User: The target is the histone acetyltransferase Rv0428c-like SH3 domain-containing protein from Actinomycetes.

Target sequence: MSFLDDIEIGTRIVARYRVTGPLPLTDAVGNLLSRDRERISVETKRGVVTIGRADIVAAKEVPAPPRRRPQ

Starting binder: GNEEEEEYSVDDIIAVFDRLVKKVGKNPEILNSPHFDAKVLKRIIELMEKGEKLKAVRVFRRYARARGMDVDDALAVLIAIIRDQ

The predicted pose of the binder on its target:
Amino acid sequence: MSFLDDIEIGTRIVARYRVTGPLPLTDAVGNLLSRDRERISVETKRGVVTIGRADIVAAKEVPAPPRRRPQ
Amino acid sequence: GNEEEEEYSVDDIIAVFDRLVKKVGKNPEILNSPHFDAKVLKRIIELMEKGEKLKAVRVFRRYARARGMDVDDALAVLIAIIRDQ
Repeated sequence: MSFLDDIEIGTRIVARYRVTGPLPLTDAVGNLLSRDRERISVETKRGVVTIGRADIVAAKEVPAPPRRRPQ
Repeated sequence: GNEEEEEYSVDDIIAVFDRLVKKVGKNPEILNSPHFDAKVLKRIIELMEKGEKLKAVRVFRRYARARGMDVDDALAVLIAIIRDQ
């Protein structure tokens, strides 16, 4: 059973996936916004990334980053 | 960017590296995670063992930049790998 099939929408994840371009693999880190049989969407700091499930080579739940205060 | 962010100090990053060194000593399978390059983890561990902590941070930041990740996201991934096993 796939992690991506069972994970709750809203969970913070990392998805490592194939891309065309100078970097053959890249990572999207953020909240899982949606999924279907073909794609997932992840809300990252730089915007929403839509990734084909066939391009995903690894995915995992990640914790929220620690919060730090200035001073 | 150059904006001051509230996330990780250099000391925070080093603390995670200290935990990485300890965890790999007990469970070397952490190095096999598909979510982080094993050669980068090994280099960070090597530098930490030599006491070159700031160089380890530089290696980590360069890796994150090469992956298109900011440092806080890369650190969250590393923490998840350490906690998972």

Every effect on binding discussed here is a prediction from computed structures, not a measurement.

What does D84E do in the binder's helix 5?

Advisor: D84E is expected to make no real difference, so the starting design remains the baseline. D84 rests against target K60 and forms a salt bridge with it. The longer glutamate gives up the packing but preserves the charge pair, which may be what matters.

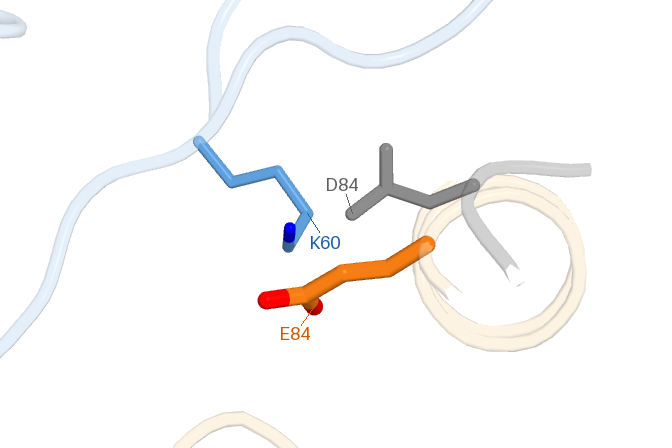
D84E is shown near target K60, with the old side chain gray, the new one orange and the target blue. Here and below, any dashes link polar atoms that lie close in one sampled model; only those that persist from model to model count as bonds in the text.

User: What about F36K, in a binder loop?

Advisor: F36K is expected to hurt badly. F36 only grazes target R16, yet the variant has no reliable predicted pose. Lysine might repel that arginine or unsettle the loop, but the contacts don't establish why.

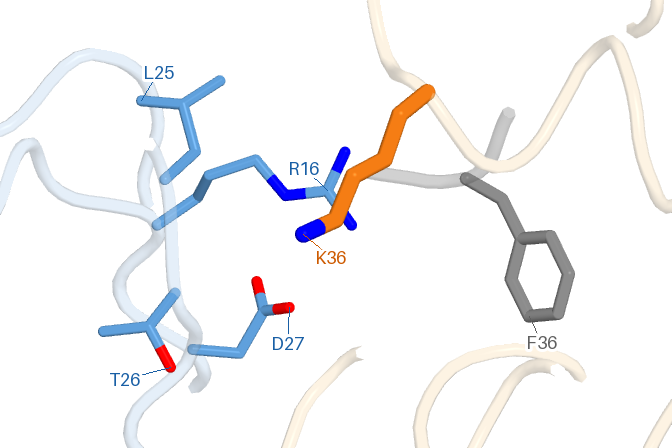
F36K is overlaid on the baseline pose beside target R16, L25, T26 and D27.

User: And R67M, in helix 4?

Advisor: This replacement is expected to help, and it becomes the baseline. R67 forms a salt bridge with target D27 and a hydrogen bond to the backbone of target L25, but sits near the target's positive R16. Methionine packs against L25 and D27, with a backbone-to-backbone hydrogen bond to D27, while binder M69 gains contact with target V29. Less repulsion and better packing probably outweigh the lost salt bridge.

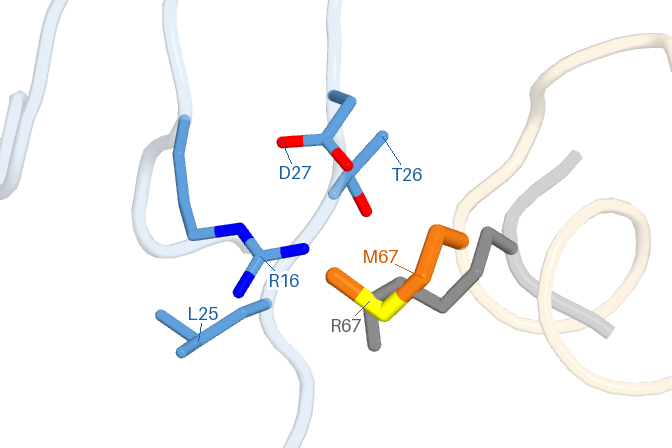
R67M appears with target R16, L25, T26 and D27.

User: How does the loop replacement H35N fare?

Advisor: H35N is expected to help and is carried forward. Histidine lies against target A58, A59 and K60. Asparagine retains only K60 of these, keeping the backbone hydrogen bond to target R16, and binder I81 now reaches K60 too. A smaller side chain may let helix 5 settle closer.

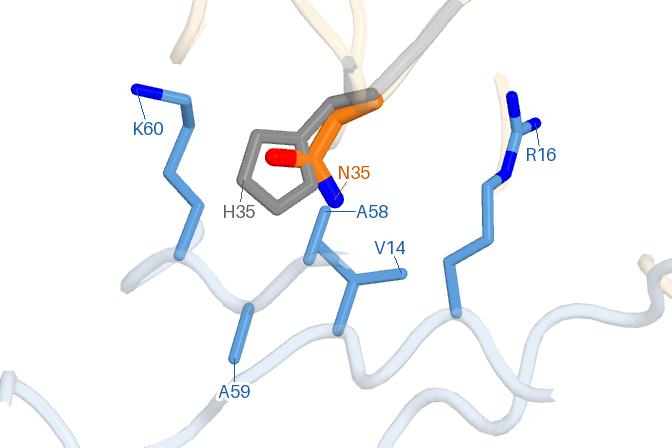
H35N is drawn among target V14, R16, A58, A59 and K60.

User: What happens with D73H, in helix 5?

Advisor: It is expected to hurt severely. D73 forms salt bridges with target R12 and K45 and touches target V29. With histidine, no convincing complex emerges, plausibly because a mostly neutral ring cannot replace the negative charge between those basic residues.

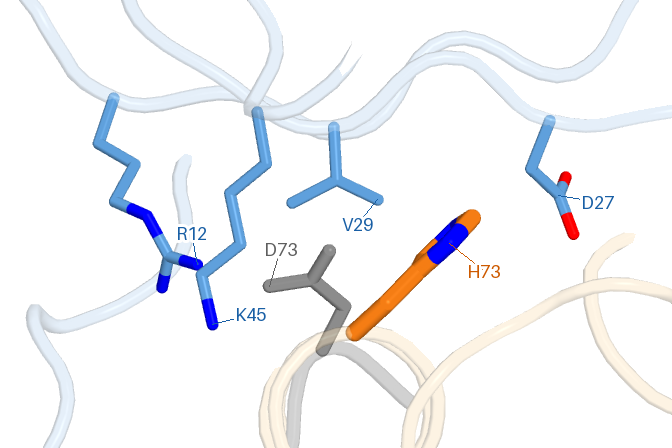
D73H is shown with target R12, D27, V29 and K45.

User: Back in the loop, what about N35R?

Advisor: N35R is expected to hurt greatly. N35 contacts target K60 and makes a backbone hydrogen bond to target R16, whereas the arginine variant cannot be placed with confidence. A long, positive side chain probably fits poorly beside these positive neighbours.

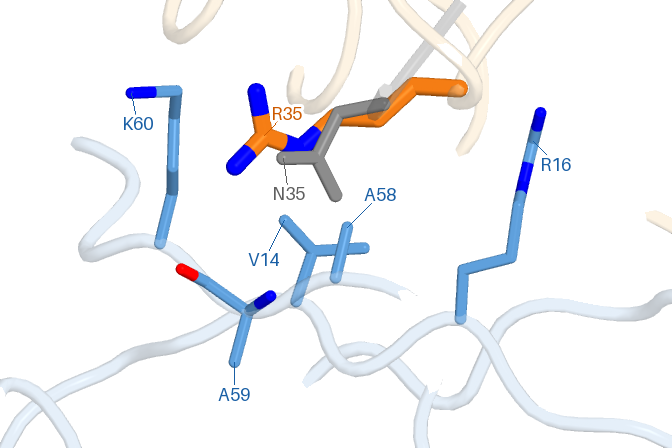
N35R appears among target V14, R16, A58, A59 and K60.

User: What does E5L do, near the binder's N-terminus?

Advisor: E5L is expected to be neutral and is not kept. Neither glutamate nor leucine makes lasting contact with the target from this loop position.

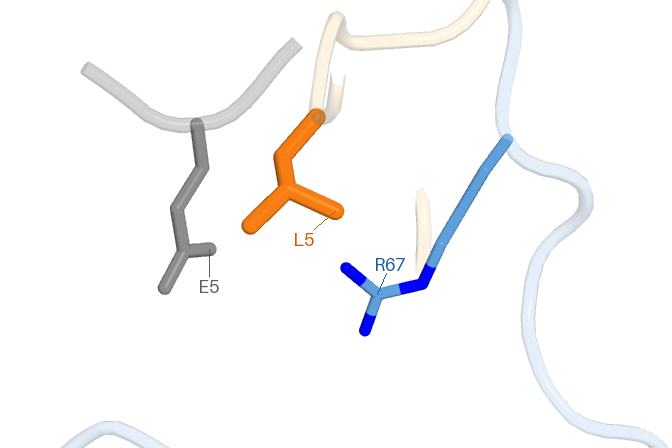
E5L is shown near target R67, with the old binder overlaid on the new pose.

User: And D73V, in helix 5?

Advisor: D73V is expected to hurt badly. As with histidine, the pose becomes uncertain. Valine is compact but cannot reproduce the salt bridges to target R12 and K45, so both results point toward lost charge more than added bulk.

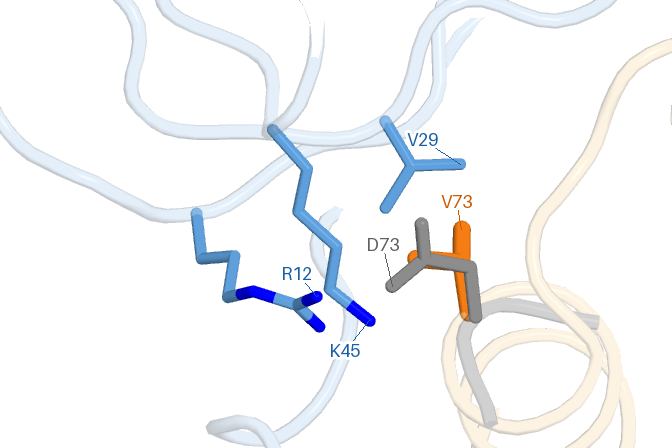
D73V is superimposed on the baseline pose with target R12, V29 and K45.

User: How about V77I, in the same helix?

Advisor: This small change is expected to hurt a great deal. Either side chain packs against target V14, but with isoleucine, binder M67 loses its packing against target D27, and binder M69 against target V29. The extra carbon may wedge the surfaces apart.

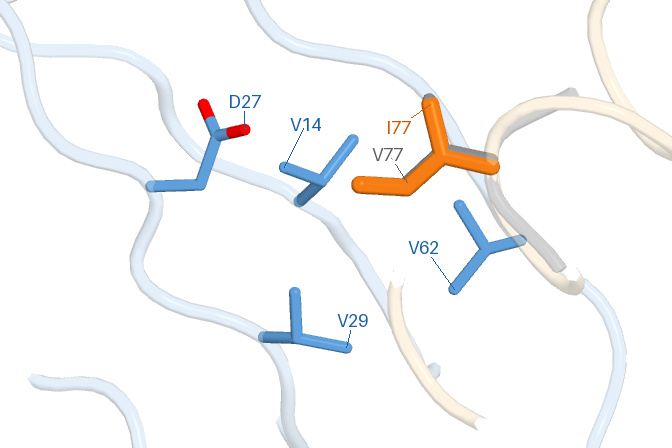
V77I is drawn with target V14, D27, V29 and V62.

User: What comes of A76D, also in helix 5?

Advisor: A76D is expected to help, and it joins the baseline. Alanine touches target P63, while aspartate lies against target R12 and P65 and forms a salt bridge with R12. Binder D73 gains packing against target K45, and binder V77 against target V62, although binder I79 and A80 lose target P63 and V62, respectively. The added charge pairing likely drives the gain.

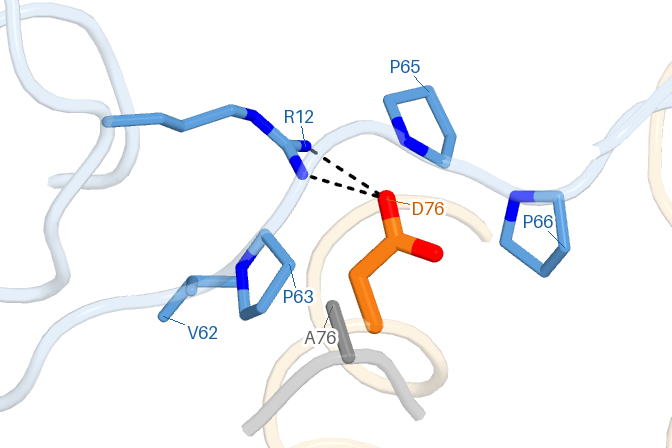
A76D appears with target R12, V62, P63, P65 and P66.

User: What about N35F in the loop?

Advisor: N35F is expected to hurt severely. In the current baseline, N35 only skims the target. Phenylalanine packs against target V14, A58, A59 and K60, with a backbone hydrogen bond to R16, but binder I81 and D84 lose their packing against K60. Together with histidine and arginine, this suggests that bulk here costs more than it contributes.

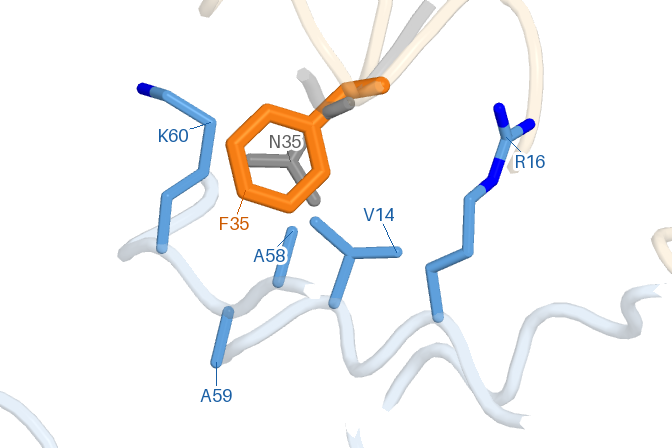
N35F is shown among target V14, R16, A58, A59 and K60.

User: And E6D, in the N-terminal loop?

Advisor: Predicted binding stays about level, and the baseline stands. E6 leans on target R68, while the shorter aspartate finds no stable partner, so that contact seems dispensable.

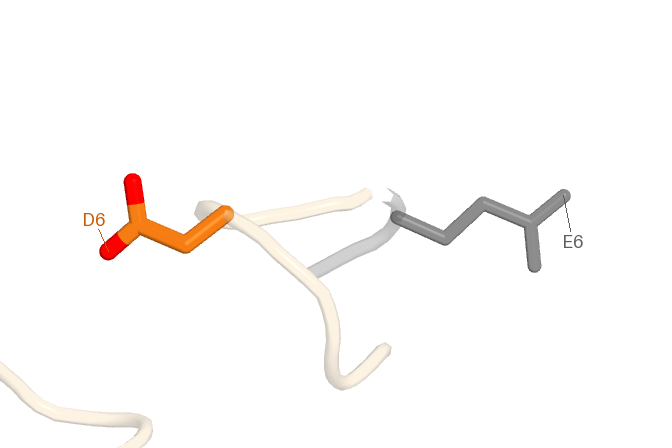
E6D is shown with the old binder overlaid on the new pose and no target residue near enough to draw.

User: What does E5L do on the present baseline?

Advisor: Again it is expected to change little and is left out. Position 5 still has no persistent target contact with either side chain.

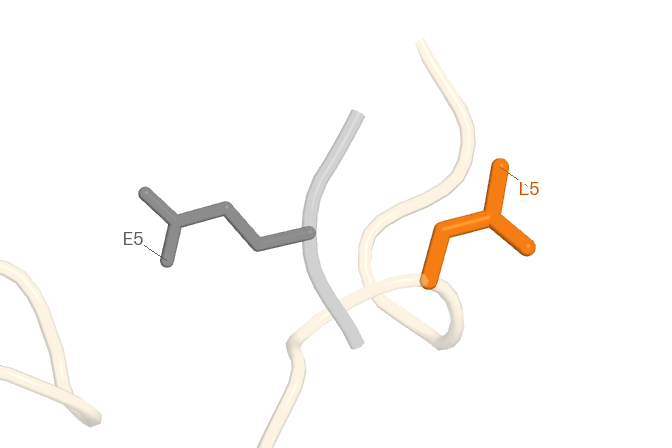
E5L appears with the old binder superimposed on the new pose and no target residue within drawing range.

User: How does Y8R fare, further along that loop?

Advisor: Y8R is expected neither to help nor to hurt, so tyrosine stays. Y8 rests on target P66, and arginine on target P65 instead. One proline contact apparently substitutes for the other.

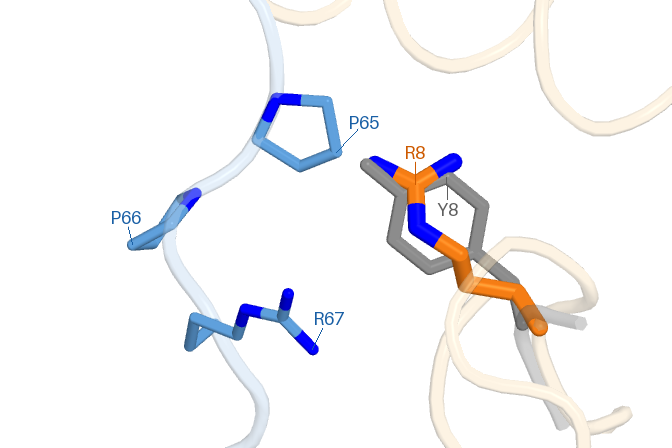
Y8R is drawn beside target P65, P66 and R67.

User: What about the loop replacement D37V?

Advisor: D37V is expected to hurt greatly. D37 forms a salt bridge with target R16, which valine merely brushes. Binder M67 loses its packing against target L25 and its backbone pairing with target D27, and binder M69 leaves target V29. New backbone hydrogen bonds, from binder F36 to R16 and from M67 to target T26, apparently cannot compensate. The acid may anchor this whole region.

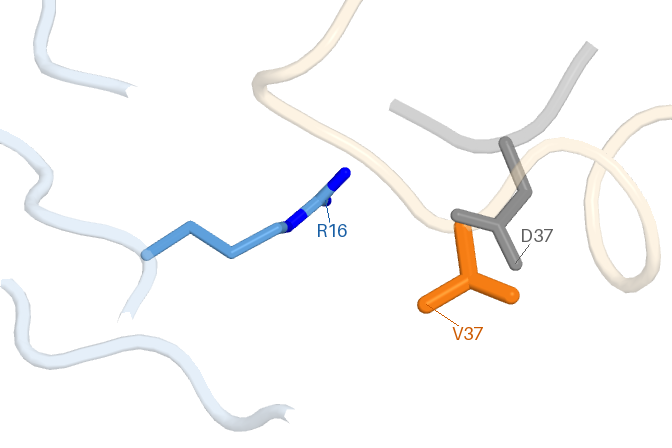
D37V is shown beside target R16.

User: And Y8W, back in the N-terminal loop?

Advisor: Y8W is expected to hurt. Tyrosine's packing against target P66 gives way to glancing contact with target P65, P66 and R68. The larger, rigid ring may seat less well on the prolines than tyrosine or flexible arginine.

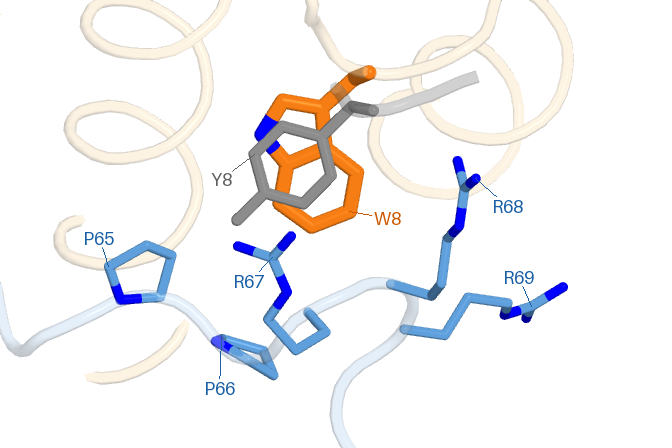
Y8W appears with target P65, P66, R67, R68 and R69.

User: What does M69R do, in the loop before helix 5?

Advisor: It is expected to hurt badly. Arginine keeps methionine's packing against target D27 and V29 and adds a salt bridge to D27, but brings positive charge close to target R16. Binder N35 gains contact with target K60, and binder M67 a backbone hydrogen bond to target T26. As at position 67, repulsion from R16 seems to outweigh the gains.

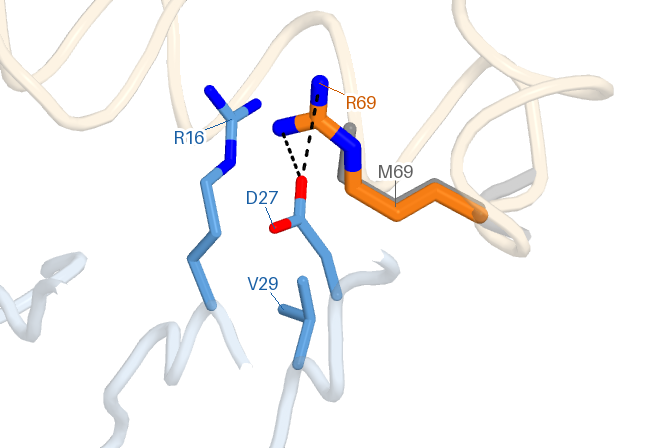
M69R is drawn with target R16, D27 and V29.

User: Which design comes out best overall?

Advisor: R67M/H35N/A76D, which is predicted to bind far better than the start, with a confidently modelled interface.

Final binder: GNEEEEEYSVDDIIAVFDRLVKKVGKNPEILNSPNFDAKVLKRIIELMEKGEKLKAVRVFRRYARAMGMDVDDALDVLIAIIRDQ

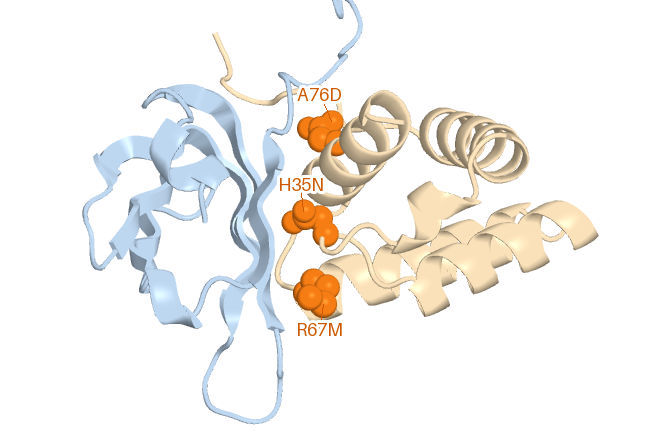
The whole final complex is shown with the target pale blue, the binder pale orange and the R67M/H35N/A76D side chains as orange spheres.

User: What does this target want from a binder?

Advisor: The predictions favor acids facing the target's basic residues: binder D37 at R16, D73 at R12 and K45, D76 at R12, and aspartate or glutamate at position 84 beside K60. Binder D70 also pairs with target K45, though no variant tests it.

They also favor closely fitted, uncharged side chains against the target's strands: methionines at binder positions 67 and 69 over the stretch from L25 to V29, valine at 77 against V14 and V62, and a small asparagine at 35. The binder's N-terminal loop is more tolerant, although tryptophan at 8 is disfavored.

They argue against arginine at 35, 67 or 69 and lysine at 36, all near target R16, against removing the acids at 37 and 73, and against extra bulk at 35 or 77, even where local contacts survive or grow.